Biochemist: Adenylyl-sulfate kinase from Rhizobium meliloti offers a mixed surface to a small binder: an open strand edge and greasy side chains, with arginines close by. A binder has to bury the grease, pair with the strand and answer the positive charge all at once. The target chain, possibly one domain of the enzyme, and the 89-residue starting minibinder are these.
Target: MLIILGGLPGSGKTTIARALAKRLRAVHVRVDTIEQCIRASGVPGSVVGAAGYVTAYGVAEDNLTLGHTVIADSVNGLGVTRAAWLAVADRSAAPAVELEVVCRTRRNIAAARKPGFPTYRV
Starting binder: MAKKKLKKVIKEIEYLRKELEEIVKDSDIEIDVNPAVYLDKLLEELRKELGSKEKVKKVIDEIEKEGKENGFIDKDFFKYIKELFDVKN

The predicted pose of the binder on its target:
């Protein structure tokens, strides 16, 4: 299963992703970690571009193909990234669920546009 | 067989929902869960396989009944699945 996390910085997204990955024994694919590693290898931040996301898509696809649950941890604020994550699940023949992490005190400010059908809240 | 896939995915989403509830239990964090990005596709596949929406509804009811007999059921999630399918019709 591909679990697609979205949420603004400061929403608690990565804290939720880590806790969920531990409970499910899922592979945590964090775009920020990949980008940090690319920069640490000597690539200037201005040149990284989409490399973090493209790398994350490939790593997620490999693990989904092996039958692992993958948590895709990114801001996911763009229609193109949301579509790309769903395409990873489709290519892997894996179920997908989108999660949006929202802090109650910031709910009316932080909510990104949600594609698709009605959601239900946990 | 889309029925078998649907039953498996329902169980996986119910387990995910339960784990998320425990994670946010004492926090001010809310999580909007959108399983429709995949469930809508499965329900449509099942409708095409069975040839009618009434047959799909019977399959959903059968899966719910099996869950009740085994003591593992999320009534709110089955209400969501039925509403998702009815809106699509």
């Amino acid at each position: 299963m591909l679990i697609i996390l979205g949420g603004l910085p400061g929403s608690g997204k990565t804290t939720i992703a880590r806790a969920l990955a531990k409970r499910l024994r899922a592979v945590h694919v964090r775009v920020d970690t990949i980008e940090q590693c690319i920069r640490a290898s000597g690539v200037p931040g201005s040149v990284v571009g989409a490399a973090g996301y493209v790398t994350a898509y490939g790593v997620a696809e490999d693990n989904l193909t092996l039958g692992h649950t993958v948590i895709a941890d990114s801001v996911n604020g763009l229609g193109v990234t949301r579509a790309a994550w769903l395409a990873v699940a489709d290519r892997s023949a894996a179920p997908a669920v989108e999660l949006e992490v929202v802090c109650r005190t910031r709910r009316n400010i932080a909510a990104a546009r949600k594609p698709g059908f009605p959601t239900y809240r946990v | 067989m889309a029925k078998k896939k649907l039953k498996k995915v329902i169980k996986e989403i119910e387990y995910l929902r339960k784990e998320l509830e425990e994670i946010v239990k004492d926090s001010d964090i809310e999580i909007d869960v959108n399983p429709a990005v995949y469930l809508d596709k499965l329900l449509e596949e099942l409708r095409k396989e069975l040839g009618s929406k009434e047959k799909v509804k019977k399959v959903i009811d059968e899966i719910e009944k099996e869950g009740k007999e085994n003591g593992f059921i999320d009534k709110d999630f089955f209400k969501y699945i039925k509403e998702l399918f009815d809106v699509k019709n």

Structural biologist: One caution first: the structures and every verdict on binding here come from computation, not from any experiment. The starting binder is the first reference. Its helix 1 lies on the greasy patch, its strand 1 pairs with target strands, and helices 2 and 4 reach the edges. An edited binder replaces the reference only if it is predicted to be better.

Biochemist: The first candidate carries two edits: isoleucine 13 to proline, within helix 1, and aspartate 28 to proline, in the loop before strand 1. How does it fare against the reference?

Structural biologist: Far worse, by prediction, so the reference stays. In the reference, the binder's Ile13 only grazes the target's Met1 and Val97, while its Asp28 shares a backbone hydrogen bond with the target's Arg104. The model of the edited complex is too uncertain to read new contacts from. Proline tends to disrupt helices, which may contribute, but the two edits can't be separated.

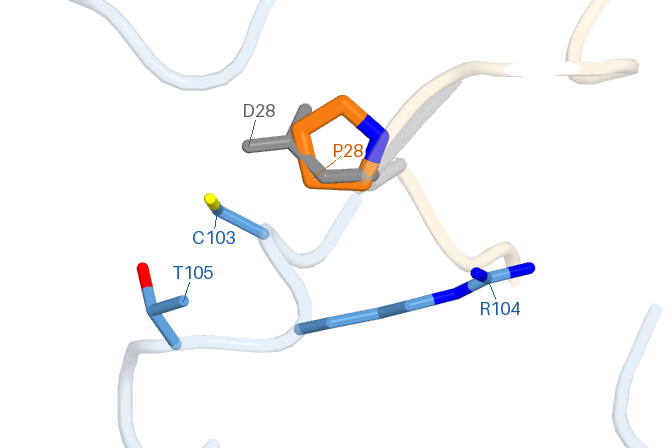
Aspartate 28 to proline near the target's Cys103, Arg104 and Thr105, with the old side chain gray, the new one orange and the target blue. Each close-up shows one of several predicted models, with close polar atoms joined by dashes; the text follows the consensus of the predictions, so the two can differ.

Biochemist: Next, isoleucine 23 to aspartate, near the end of helix 1. Does this make the association less stable?

Structural biologist: Yes, it is predicted to be less stable, and the reference is unchanged. Ile23 packs against the target's Ala19, Leu20 and Arg23. Asp23 forms a salt bridge with Arg23 but gives up that packing. Presumably one new charge pair doesn't repay the loss of a greasy contact.

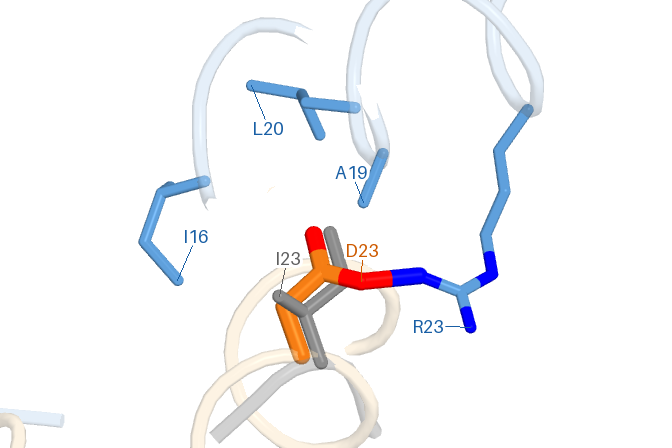
Isoleucine 23 to aspartate beside the target's Ile16, Ala19, Leu20 and Arg23.

Biochemist: Then alanine 36 to glutamine, at the start of helix 2. Would that be a gain or a loss?

Structural biologist: A predicted gain, and this candidate becomes the reference. The contacts don't explain it: Ala36 packs on the target's Phe117, whereas Gln36 makes only slight contact with Pro118. A longer, polar side chain is evidently tolerated here, but the source of the improvement remains open.

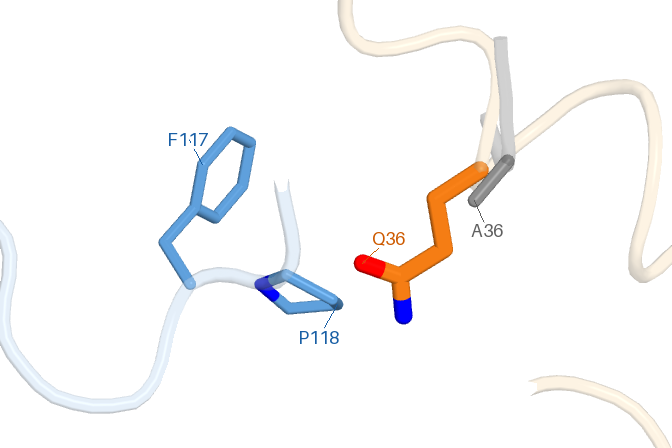
Alanine 36 to glutamine near the target's Phe117 and Pro118.

Biochemist: Two edits now: valine 37 to histidine, in helix 2, and phenylalanine 77 to leucine, in helix 4. What is the consequence for binding?

Structural biologist: Enhanced binding, as predicted, so the pair is carried forward. Val37 packs on the target's Leu86; His37 keeps that contact, and also packs on and hydrogen-bonds to Asp90. At position 77, the phenylalanine's packing on Tyr120 shrinks to a light touch with leucine. The polar partner for Asp90 is a plausible contributor, though neither edit is tested alone.

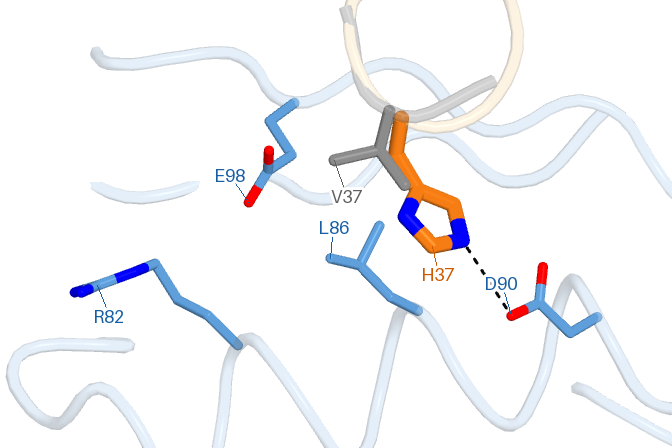
Valine 37 to histidine, with the target's Arg82, Leu86, Asp90 and Glu98.

Biochemist: Staying in helix 4, aspartate 76 to leucine comes with glutamate 83 to phenylalanine. Is this neutral for binding?

Structural biologist: No, it is predicted to be detrimental, and the reference holds. Leu76 still packs on the target's Tyr120, as Asp76 does, and Phe83 gains contact with Pro118, where Glu83 has no steady partner. Meanwhile helix 1 loses contacts: Val9 with Pro95, Glu12 with Met1 and Leu16 with Ile3. Extra grease in helix 4 apparently doesn't make up for those losses.

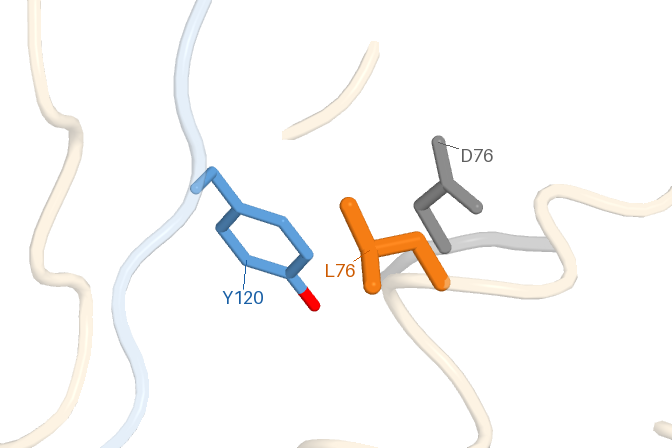
Aspartate 76 to leucine beside the target's Tyr120.

Biochemist: The next candidate places two tyrosines: glutamate 12 to tyrosine in helix 1, and isoleucine 31 to tyrosine in strand 1. How does it compare?

Structural biologist: It is predicted to fare far worse, so nothing is carried forward. In the reference, Glu12 packs on the target's Met1. Ile31 packs on Leu99 and pairs through its backbone with Val122. The edited complex has no reliably modelled arrangement. Tyrosine's bulk may be hard to fit at one or both positions, but the pair doesn't show which.

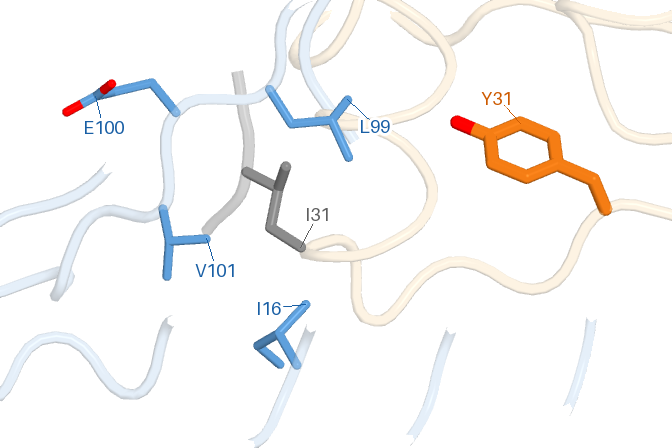
Isoleucine 31 to tyrosine, laid onto the earlier design's pose, with the target's Ile16, Leu99, Glu100 and Val101.

Biochemist: Now four edits: tyrosine 15 to asparagine, arginine 17 to aspartate and glutamate 19 to glutamine, all in helix 1, plus asparagine 70 to lysine in helix 3. Does this destabilize the association?

Structural biologist: No, the association is predicted to become more stable, and all four edits enter the reference. Asn15 mostly gives up Tyr15's packing on the target's Leu24. Asp17 keeps the hydrogen bond and packing to Tyr120 that Arg17 has, and adds packing on Val122. Gln19 exchanges a salt bridge with Arg23 for a hydrogen bond and loses contact with Leu24. Lys70, like Asn70, has no steady target contact. With gains and losses mixed, no single edit earns the credit.

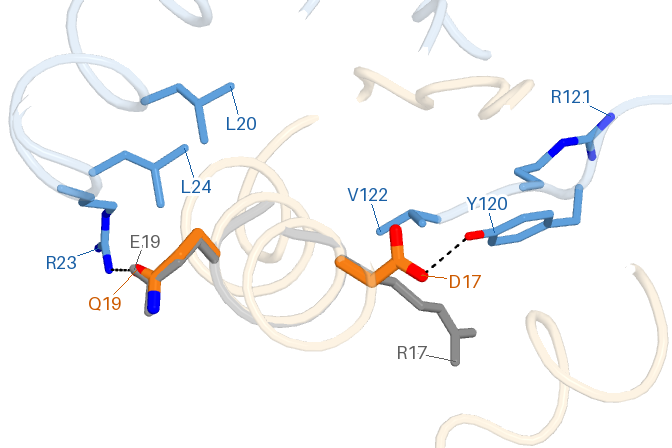
Glutamate 19 to glutamine and arginine 17 to aspartate, with the target's Leu20, Arg23, Leu24, Tyr120, Arg121 and Val122.

Biochemist: Back to strand 1, with isoleucine 31 to threonine alone. A gain or a loss?

Structural biologist: A predicted loss; the reference stays. Thr31 still packs on the target's Leu99, but the backbone hydrogen bond with Val122 disappears. Contacts from Ile13 to Val97 and from Asp17 to Val122 go too. Threonine is smaller and more polar than isoleucine, which probably suits this greasy position less well.

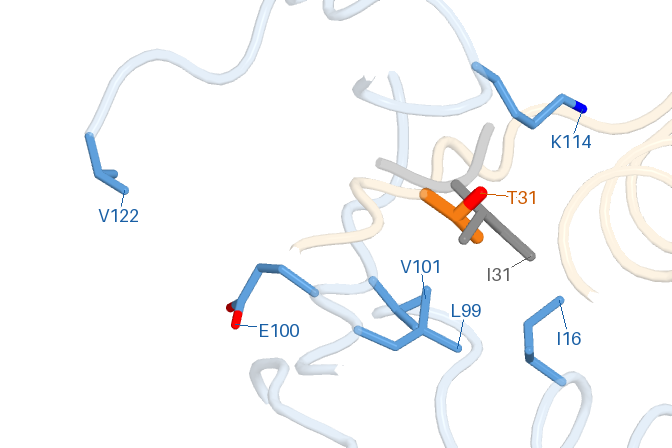
Isoleucine 31 to threonine among the target's Ile16, Leu99, Glu100, Val101, Lys114 and Val122.

Biochemist: Next, leucine 16 to arginine in helix 1, with aspartate 76 to methionine in helix 4. What does that do to binding?

Structural biologist: Binding is predicted to be greatly reduced, so the reference remains. Leu16 packs on the target's Ile3, Leu20 and Val97. Arg16 keeps Ile3 and Val97, adds Leu99 and a hydrogen bond to Tyr120, but loses Leu20. Met76 still packs on Tyr120. A likely reason is the cost of placing a charge among greasy residues, though the second edit clouds the case.

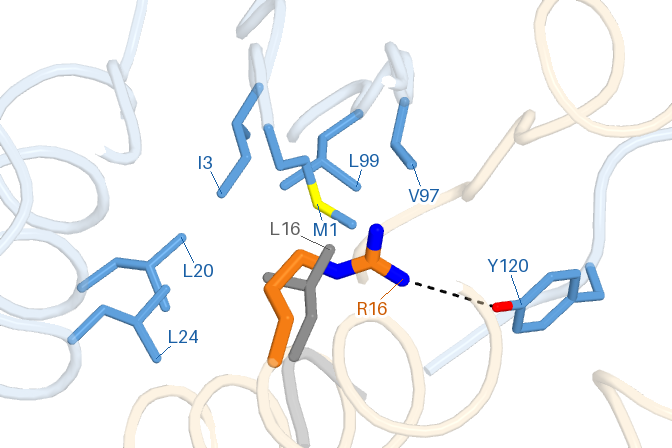
Leucine 16 to arginine, with the target's Met1, Ile3, Leu20, Leu24, Val97, Leu99 and Tyr120.

Biochemist: Another set of four: glutamine 19 to glutamate in helix 1, aspartate 40 to asparagine in helix 2, phenylalanine 72 to glutamate in a loop, and tyrosine 80 to phenylalanine in helix 4. Is it neutral?

Structural biologist: Yes, about neutral by prediction, and the reference isn't replaced. Glu19 restores the salt bridge with the target's Arg23 in place of Gln19's hydrogen bond. Positions 40 and 72 lack steady target contacts before and after. Phe80 loses Tyr80's hydrogen bond to the backbone of Pro118 and its packing on Phe117, but still packs on Pro118, Thr119 and Tyr120. The retained aromatic ring may limit the damage, or separate effects may cancel.

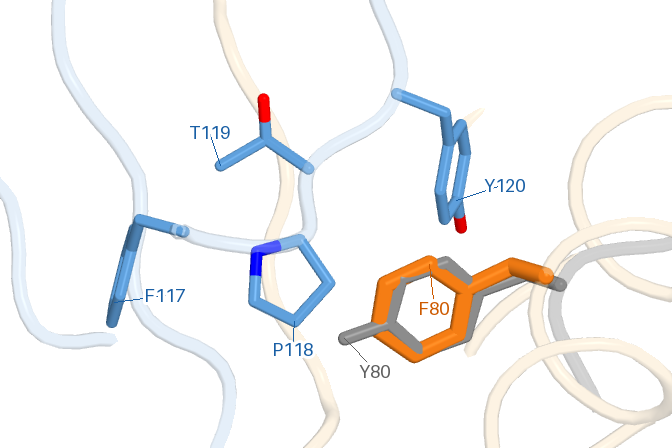
Tyrosine 80 to phenylalanine beside the target's Phe117, Pro118, Thr119 and Tyr120.

Biochemist: What about histidine 37 to proline in helix 2, together with tyrosine 80 to leucine in helix 4?

Structural biologist: That candidate is predicted to fare far worse than the reference, which stands. Pro37 keeps packing on the target's Leu86 and reaches Ala96 and Glu98, but loses His37's hydrogen bond and packing with Asp90. Leu80 packs on Pro118 and Tyr120, without Tyr80's contacts to Phe117 and Thr119 or its hydrogen bond to Pro118. Losing polar partners at both sites fits the result, but their shares are unknown.

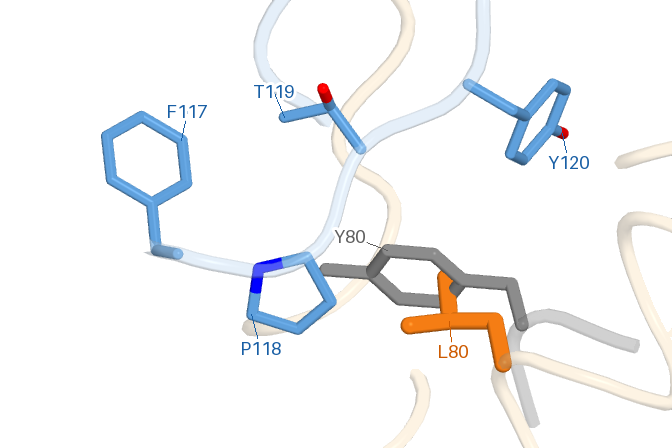
Tyrosine 80 to leucine near the target's Phe117, Pro118, Thr119 and Tyr120.

Biochemist: One edit in helix 1: aspartate 17 to proline. Is the association less stable?

Structural biologist: Yes, much less stable, according to the prediction, and the reference is kept. Pro17 still packs on the target's Tyr120 and Val122, but Asp17's hydrogen bond to Tyr120 is gone. Elsewhere on the helix, Val9 loses Pro95, Ile13 loses Val97 and Gln19 loses its packing on Arg23. Proline's poor fit within a helix is the likely cause.

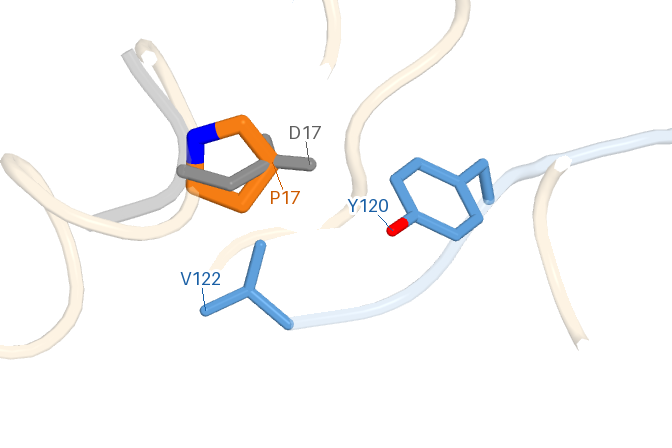
Aspartate 17 to proline beside the target's Tyr120 and Val122.

Biochemist: Four more: glutamate 12 to threonine and glutamate 22 to aspartate in helix 1, aspartate 32 to asparagine in strand 1, and leucine 77 to glutamine in helix 4. Gain or loss?

Structural biologist: A large predicted loss, leaving the reference in place. Thr12 still packs on the target's Met1, Asp22 keeps the salt bridge with Arg23, and Gln77 still packs on Tyr120. The clearest change is at 32: Asp32 has salt bridges with Arg107 and Arg121, and Asn32 has neither. It does keep the backbone pairing with Glu100 and gains another hydrogen bond there. Losing the negative charge beside two arginines is a reasonable suspect, not an isolated cause.

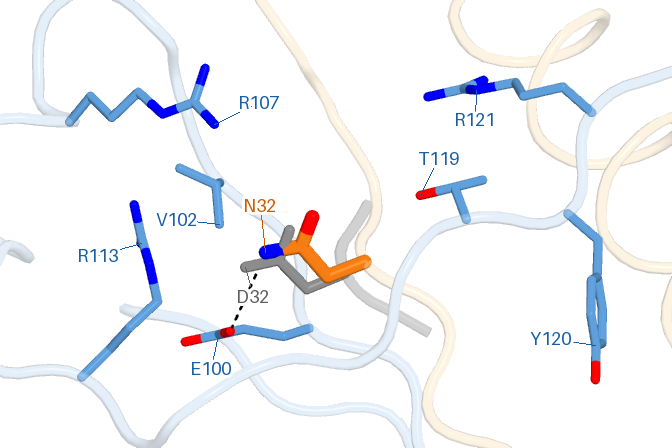
Aspartate 32 to asparagine, with the target's Glu100, Val102, Arg107, Arg113, Thr119, Tyr120 and Arg121.

Biochemist: Then glutamate 22 to glycine, alone in helix 1. What follows for binding?

Structural biologist: Binding is predicted to be essentially unaltered, so the reference stays. Glu22 forms a salt bridge with the target's Arg23; Gly22 scarcely meets it. That charge pair therefore seems to add little, perhaps because Gln19 also engages Arg23.

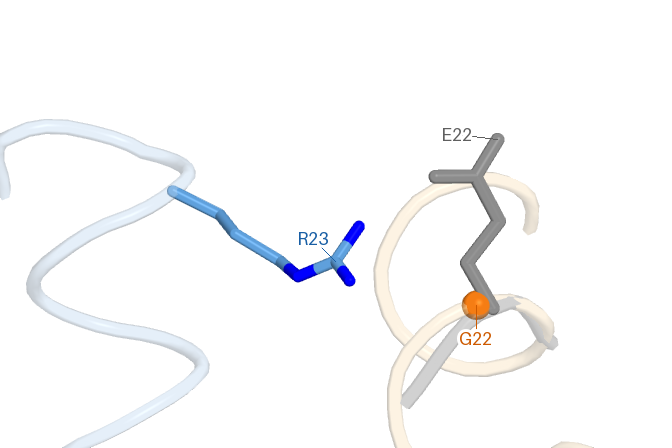
Glutamate 22 to glycine near the target's Arg23.

Biochemist: Next come glutamate 12 to tyrosine, isoleucine 13 to arginine and aspartate 17 to tyrosine in helix 1, with valine 33 to isoleucine in strand 1. Neutral?

Structural biologist: No, strongly detrimental by prediction, and the reference is unchanged. Tyr12 and Arg13 keep their predecessors' packing on the target's Met1 and Val97. Tyr17 loses the hydrogen bond and packing with Tyr120 and just brushes Val122. Ile33 retains Leu99 but loses its packing on Tyr120 and Val122 and its backbone pairing with Tyr120. The added bulk may disturb the fit, but four edits together leave the cause unsettled.

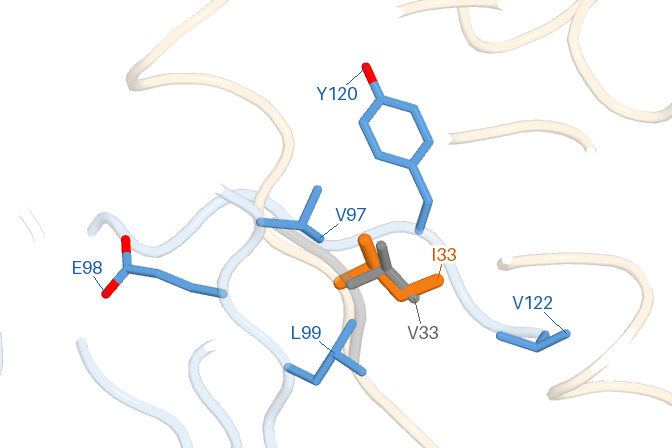
Valine 33 to isoleucine among the target's Val97, Glu98, Leu99, Tyr120 and Val122.

Biochemist: And glutamate 30 to phenylalanine, in strand 1: how does it fare?

Structural biologist: About equally well, by prediction, so the reference is retained. Glu30 has salt bridges with the target's Arg104, Arg107 and Arg121. Phe30 loses all three but still packs on Arg104 and Arg121, and keeps the backbone pairing with Val102. Aromatic rings can pack well against arginine, which may offset the lost charge.

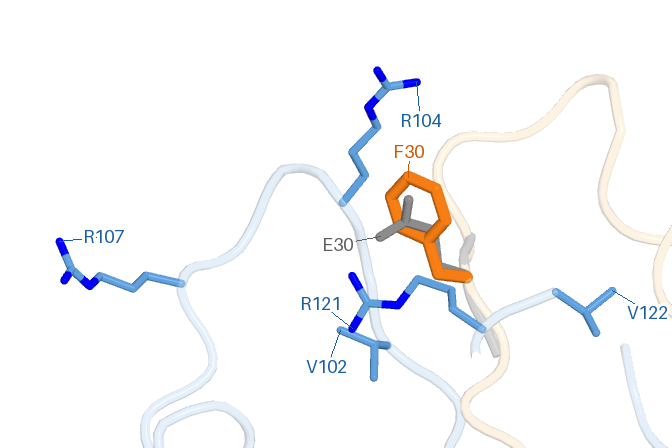
Glutamate 30 to phenylalanine, with the target's Val102, Arg104, Arg107, Arg121 and Val122.

Biochemist: Which design is the overall best, then?

Structural biologist: The one that adopted asparagine 15, aspartate 17, glutamine 19 and lysine 70, on top of glutamine 36, histidine 37 and leucine 77. It is predicted to be far better than the starting binder.
Final binder: MAKKKLKKVIKEIENLDKQLEEIVKDSDIEIDVNPQHYLDKLLEELRKELGSKEKVKKVIDEIEKEGKEKGFIDKDLFKYIKELFDVKN

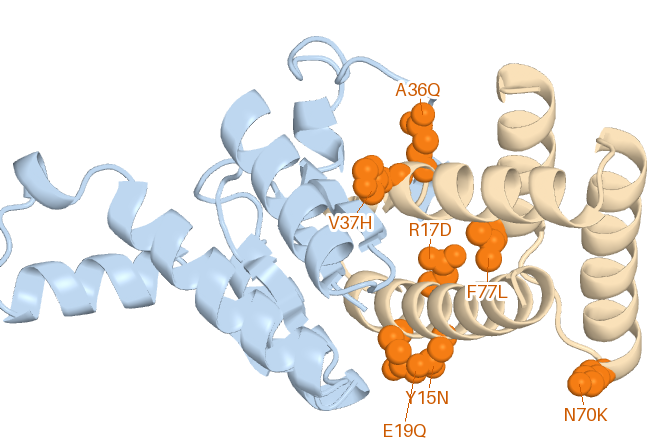
The whole final complex, with the target pale blue, the binder pale orange and the side chains that differ from the start as orange spheres.

Biochemist: What does this target want from a binder?

Structural biologist: The predictions favor a greasy face on helix 1, with Leu16, Leu20 and Ile23 against the target's Leu20 and its neighbors. Aspartate at 23 is disfavored on its own, and arginine at 16 only as part of a pair. Proline at 17 is clearly disfavored, while both arginine and aspartate appear there in favorable designs.

Strand 1 should keep its backbone pairing, with isoleucine at 31; threonine there is worse. Asp32 is worth keeping beside Arg107 and Arg121, though its edit was never isolated. Position 30 accepts glutamate or phenylalanine, and position 22 doesn't need its charge.

At the edges, glutamine suits 36, and histidine at 37 offers Asp90 a polar partner, with its exact share uncertain. An aromatic side chain at 80 looks safer than leucine, again from combined edits. Above all, avoid trading buried grease for a lone charge, and don't assume that a new contact pays for those lost elsewhere.